# Side-chain edits in a minibinder against a heavy-metal-associated domain

The target was a heavy-metal-associated domain-containing protein from Deinococci.

Target sequence: MKASRVLIGVRGMDREAGQRVAAALEAMNGVSRATPDDGQVEVHYDPSLLTVMDLIRAVRKQGFLAGML

Starting binder sequence: PSPEEILQKIAEIVKNTPKAVAKRAASLLEGAKNPEEVVSALRKVIEESGSKELEEFLKIIKEAAKSEPGLWEEYKYNFIFLASLLQ

The predicted pose of the binder on its target:
């Protein structure tokens, strides 16, 4: 079993938006946990199933300026 | 190099670029819709500033545009995001 962790920076994310972003990430196959916290989201994921770029793209699809810290 | 390695290099580029130069570049990049417009924006700022760091980013964009559809845009947005943190 593989597990990786990444912090994705997200501009303009209030608490409600953070919950929405986390839900979107956790819906992805290969994401085990997404925890929003003050302008970033901590994501635990399986690197054999998806990449950091996939995660960043998913956050941007929610309407946020985002990137890898 | 992997996309993750390139993202780390982009972070280093933004870190080493004078704040005003990075923010100027990010502003122009927000309007760029294709790789050619990204290249044009970067060349404008490079001419204005002489930035070696932005020359490196220009090369990254050109290579990304040849490599995979959409990759140049992902790198553009990562630069814009990081520049936005500079205040």
């Amino acid at each position: 079993m593989k597990a990786s962790r990444v912090l994705i920076g997200v501009r303009g994310m209030d608490r409600e938006a953070g919950q929405r972003v986390a839900a979107a990430l956790e819906a992805m196959n290969g994401v085990s946990r997404a925890t929003p916290d003050d302008g970033q989201v901590e994501v635990h994921y399986d690197p054999s199933l998806l990449t950091v770029m996939d995660l960043i793209r998913a956050v941007r699809k929610q309407g946020f300026l985002a990137g890898m810290l | 190099p992997s996309p993750e390695e390139i993202l780390q290099k982009i972070a280093e580029i933004v870190k080493n670029t004078p704040k005003a130069v990075a923010k100027r570049a990010a502003s122009l990049l927000e309007g760029a819709k294709n790789p050619e417009e990204v290249v044009s924006a970067l060349r404008k700022v490079i001419e204005e500033s002489g930035s070696k760091e932005l020359e490196e980013f220009l090369k990254i964009i050109k290579e990304a545009a040849k490599s995979e559809p959409g990759l140049w845009e992902e790198y553009k947005y990562n630069f814009i995001f990081l520049a936005s943190l500079l205040q």

All structures and binding effects described here were computed, not measured.

## 1. Glu74Asp

With Glu74Asp, predicted binding went up sharply. In binder helix 5, the glutamate had rested against target Met53 and formed a salt bridge with Arg57. The shorter aspartate kept both contacts, packed against Arg57 and added a bridge to target Arg60, while binder Glu68 also paired with Arg57. Holding the carboxylate nearer the backbone probably placed it better between the two arginines. This mutant became the parent.

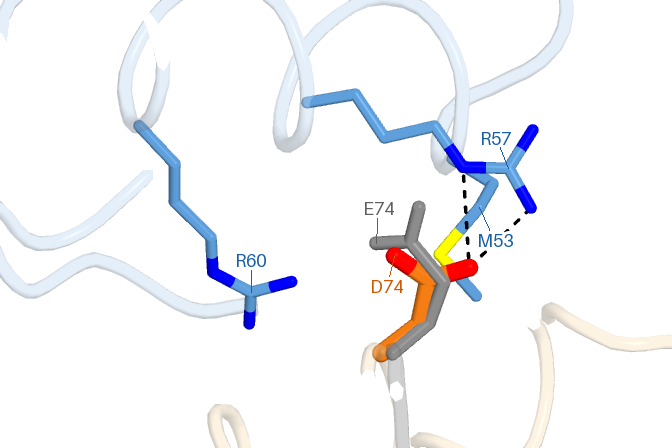
Glu74Asp, with the old side chain in gray, the new one in orange and target Met53, Arg57 and Arg60 in blue. Only one of the repeated predictions is pictured each time, with dashes for its possible hydrogen bonds; the description keeps to bonds found in a majority of the models.

## 2. Leu7Phe

When Leu7Phe was modeled, the complex was destabilized. Leu7, in binder helix 1, lay against target Met53 and Met68. The phenyl ring touched both and reached target Ile56 too, but binder Tyr75 lost its contact with Met53. The larger group may have disturbed the neighboring packing, and leucine was retained.

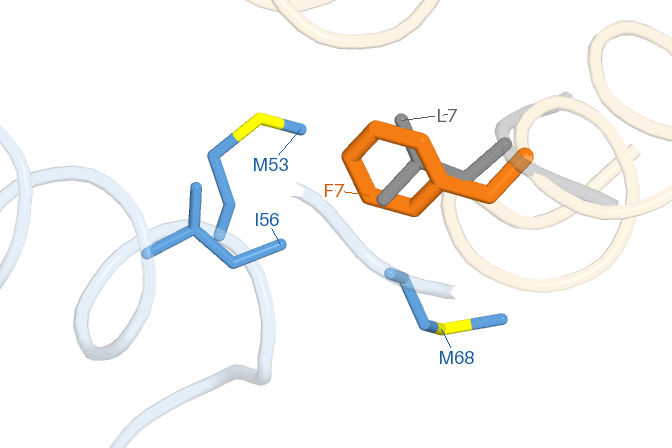
Leu7Phe beside target Met53, Ile56 and Met68.

## 3. Glu68Pro

Relative to the parent, Glu68Pro made little difference to the predicted association. Proline in this binder loop gave up the salt bridge to target Arg57 and found no lasting contact of its own. That bridge seemed dispensable, perhaps because binder Asp74 already engaged the same arginine. The edit was not kept.

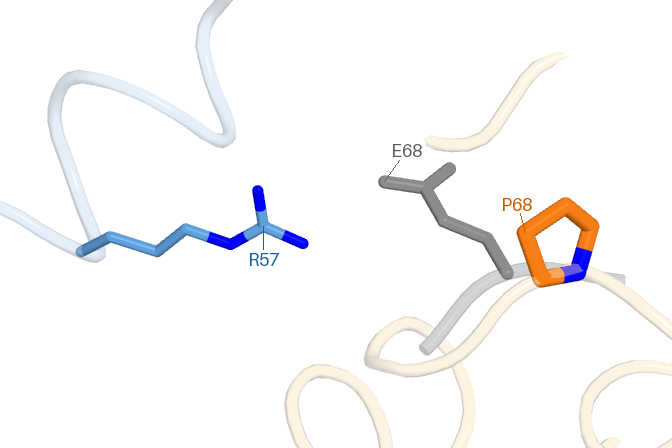
Glu68Pro with target Arg57.

## 4. Asn78His

The Asn78His mutant was classed as affinity-enhancing in the prediction. In helix 5, the asparagine had touched target Gly67 and hydrogen-bonded to the backbone of Met68. Histidine lost that bond but packed against both residues, while binder Phe81 lost contact with target Val10. The ring's broader fit against the target strand may have outweighed these losses. His78 joined Asp74 in the parent.

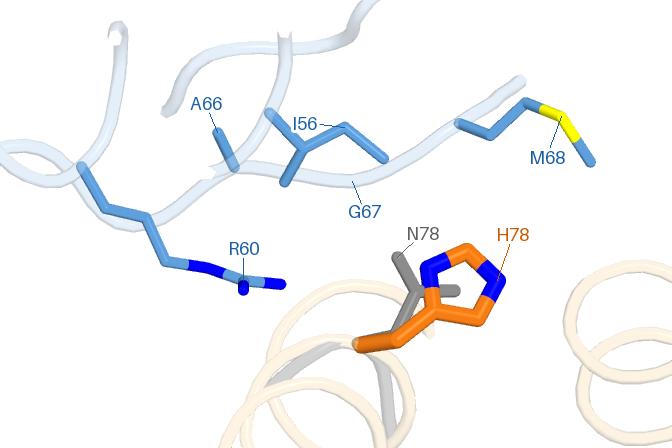
Asn78His among target Ile56, Arg60, Ala66, Gly67 and Met68.

## 5. Asp74Tyr

As far as predicted binding went, Asp74Tyr was highly detrimental. The mutant could not be placed reliably on the target, so its contacts were uncertain. A bulky, neutral ring presumably could not replace a carboxylate paired with target Arg57 and Arg60. Asp74 stayed.

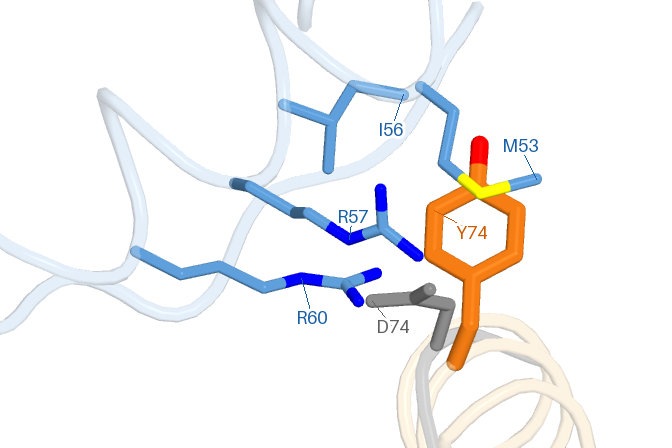
Asp74Tyr with target Met53, Ile56, Arg57 and Arg60.

## 6. Leu85Gln

Leu85Gln was expected to leave the binder holding the target less tightly. Leu85, in helix 5, only grazed target Arg11 and Leu69, and glutamine made no persistent contact. Binder Ser84 lost its backbone hydrogen bond with Arg11, although His78 gained a bond to the target Met68 backbone and Phe81 regained target Val10. The polar replacement may have unsettled this end of the helix, and it was dropped.

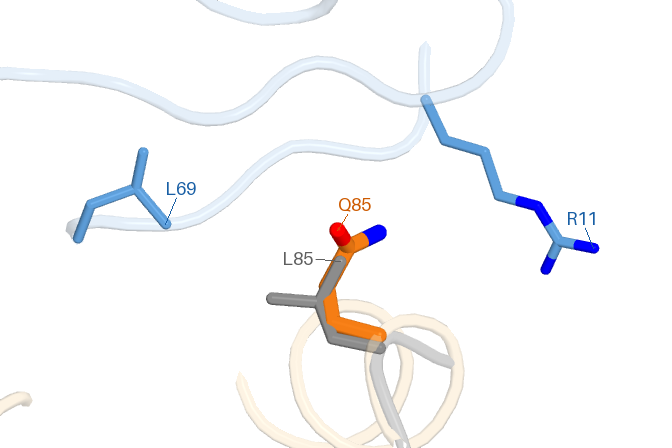
Leu85Gln near target Arg11 and Leu69.

## 7. Glu4Tyr

With Glu4Tyr, computed binding stayed about where it was. The helix 1 glutamate had brushed target Tyr45, Val52 and Met68, whereas tyrosine settled against the latter two. Fuller contact at this position brought no evident benefit, so the parent kept Glu4.

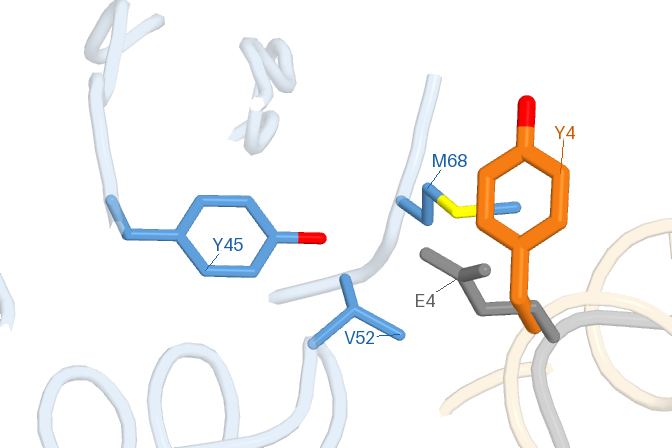
Glu4Tyr alongside target Tyr45, Val52 and Met68.

## 8. Phe81Ile

Modeling Phe81Ile gave a much less stable complex. From helix 5, Phe81 had spanned target Gly9, Arg11, Leu65, Ala66, Gly67 and Leu69, but no dependable arrangement emerged for the mutant. Glycine and alanine leave the strand backbone accessible, which probably suited a flat ring better than a short, branched side chain. Phenylalanine was kept.

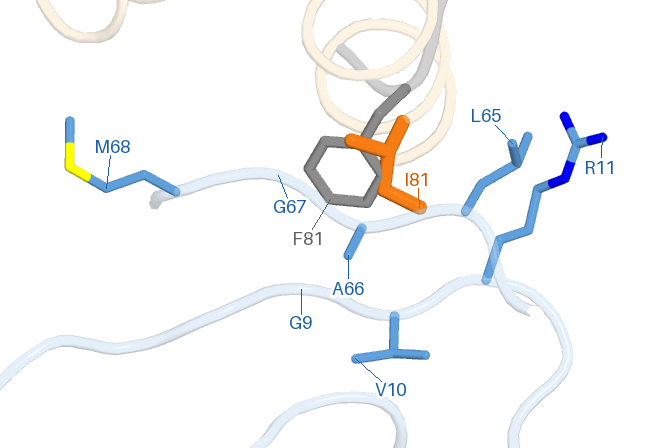
Phe81Ile over target residues including Gly9, Arg11, Leu65, Ala66 and Gly67.

## 9. Asp74Glu

Compared with the parent, which now carried His78, Asp74Glu greatly weakened the predicted association. Glutamate still packed against target Met53 and Arg57 and paired with Arg57, but the Arg60 bridge disappeared. Since the charge was unchanged, this reversal pointed to side-chain length and geometry. Aspartate remained.

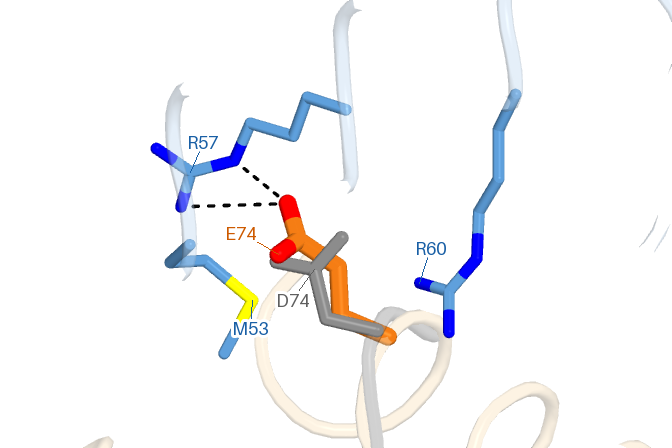
Asp74Glu with target Met53, Arg57 and Arg60.

## 10. Trp72Glu

Trp72Glu came out as roughly affinity-neutral in the calculation. Although this position belonged to helix 5, neither side chain made sustained contact with the target, which probably explained why so drastic a chemical change mattered so little. The parent was unchanged.

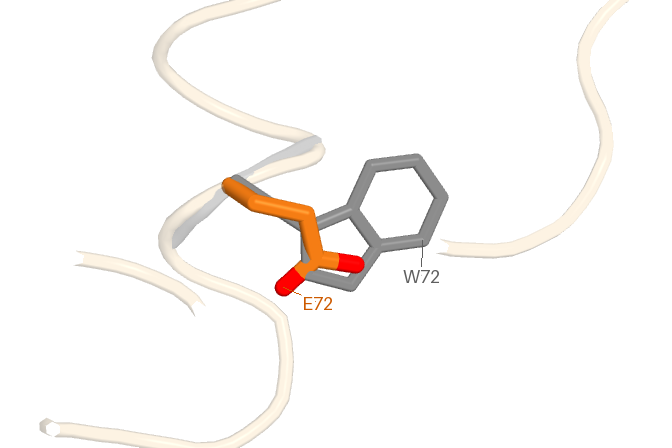
Trp72Glu, with no target residue near enough to be drawn.

## 11. Leu7Val

For modeled binding, Leu7Val was very harmful. Valine still touched target Met68 but no longer reached Met53. Together with the phenylalanine result, this suggested a size preference in helix 1, with leucine long enough to span both methionines without disturbing its neighbors. Leu7 was retained.

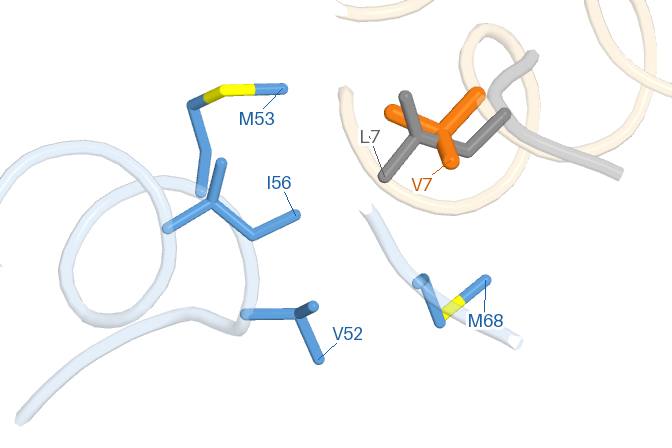
Leu7Val among target Val52, Met53, Ile56 and Met68.

## 12. Glu68Asp

Glu68Asp was predicted to leave the binder attached about as tightly as before. The shorter loop residue kept its charge but lost the salt bridge to target Arg57. As with proline, losing that pairing appeared to cost little. The edit was not carried forward.

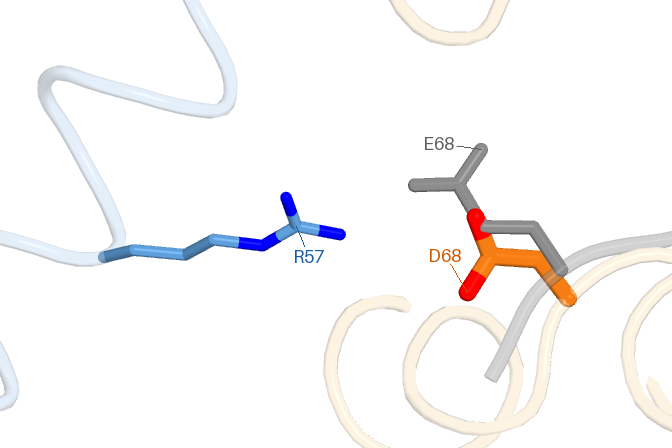
Glu68Asp with target Arg57.

## 13. Tyr77Phe

After Tyr77Phe, predicted binding held roughly steady. Both rings lay against target Arg60 from helix 5, suggesting that the tyrosine hydroxyl contributed little. The parent stayed as it was.

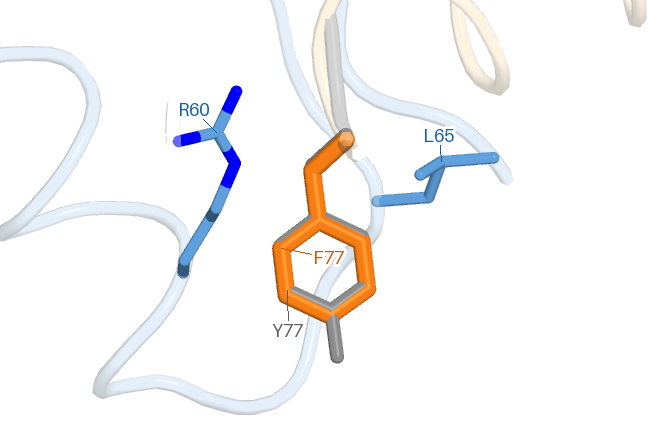
Tyr77Phe beside target Arg60 and Leu65.

## 14. Asp74Lys

When Asp74Lys was modeled, the complex was severely destabilized. No trustworthy binding geometry was obtained, but lysine brought a positive charge to the position that had paired with target Arg57 and Arg60. Lost salt bridges and added repulsion were the likely causes, and the edit was discarded.

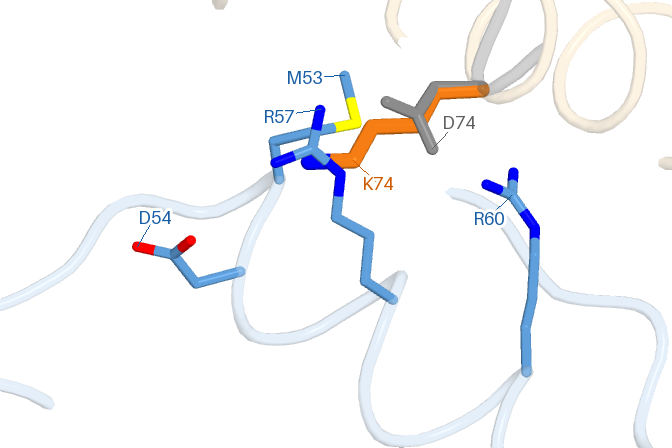
Asp74Lys laid onto the parent's pose, with target Met53, Asp54, Arg57 and Arg60.

## 15. Tyr77Leu

Relative to the parent, Tyr77Leu strengthened the computed association. Leucine packed against target Arg60 as tyrosine had, while binder Asp74 stopped packing against target Arg57 but kept its salt bridges. These contacts did not explain the gain, though a smaller aliphatic group may have fitted the arginine's methylene chain better than either ring. Leu77 entered the parent.

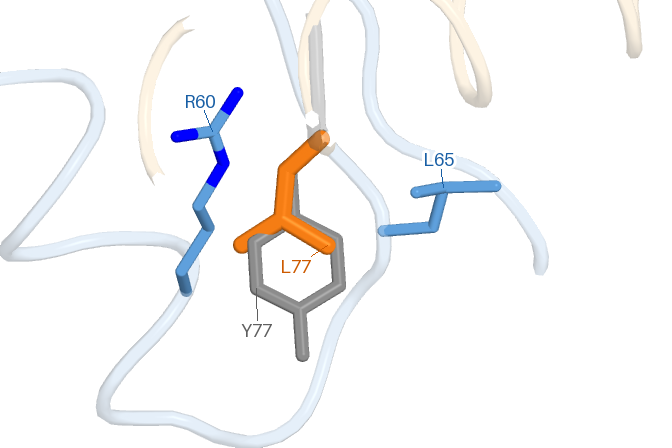
Tyr77Leu beside target Arg60 and Leu65.

## 16. Phe81Ile

On the parent carrying Leu77, Phe81Ile was classed as strongly affinity-reducing in the prediction. Isoleucine kept contact with target Arg11, Leu65 and Ala66 but lost Gly9, Gly67 and Leu69. Nearby, binder Ile80 left target Leu65, Ser84 lost a hydrogen bond to target Arg11, and Leu85 shifted from that arginine to Gly9. The ring therefore seemed both to cover the strands and to position its neighbors. Phe81 stayed.

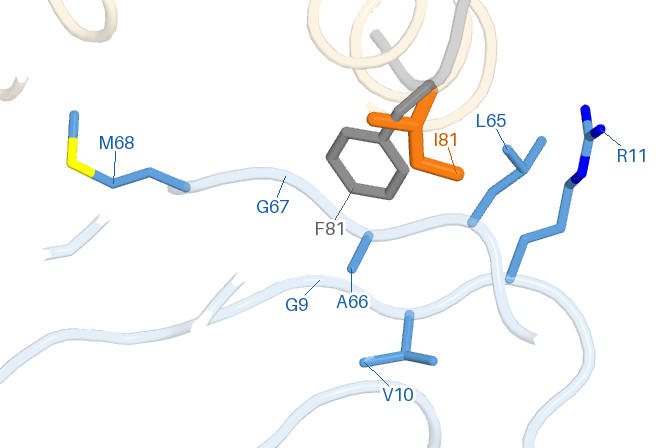
Phe81Ile with target residues including Gly9, Arg11, Leu65, Ala66 and Gly67.

## The best design and what the target favored

The best design carried Glu74Asp, Asn78His and Tyr77Leu. Its predicted binding was far better than that of the start, and its interface was modeled with confidence.

Final binder sequence: PSPEEILQKIAEIVKNTPKAVAKRAASLLEGAKNPEEVVSALRKVIEESGSKELEEFLKIIKEAAKSEPGLWEDYKLHFIFLASLLQ

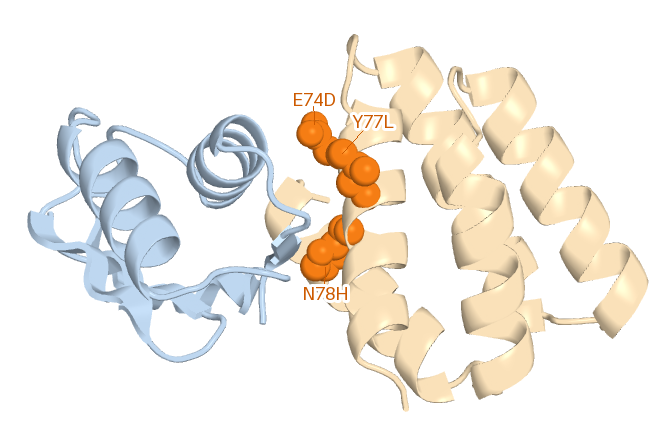
The final complex, with the target in pale blue, the binder in pale orange and side chains that differ from the start as orange spheres.

The predictions favored three anchors on the binder: a short acid, Asp74, between target Arg57 and Arg60; an aromatic ring, Phe81, over the target strands at Gly9 and Gly67; and a medium-sized hydrophobe, Leu7, across target Met53 and Met68. In support, they preferred His78 against target Gly67 and Met68, Leu77 against target Arg60, and Leu85 beside the hydrogen bonds from Ser84 to target Arg11.

Binder positions 4, 68 and 72 tolerated the edits tried. The changes to avoid, by these predictions, were a longer acid, a bulky neutral ring or a positive charge at 74, isoleucine in place of the ring at 81, a smaller or bulkier hydrophobe at 7, and polar glutamine at 85.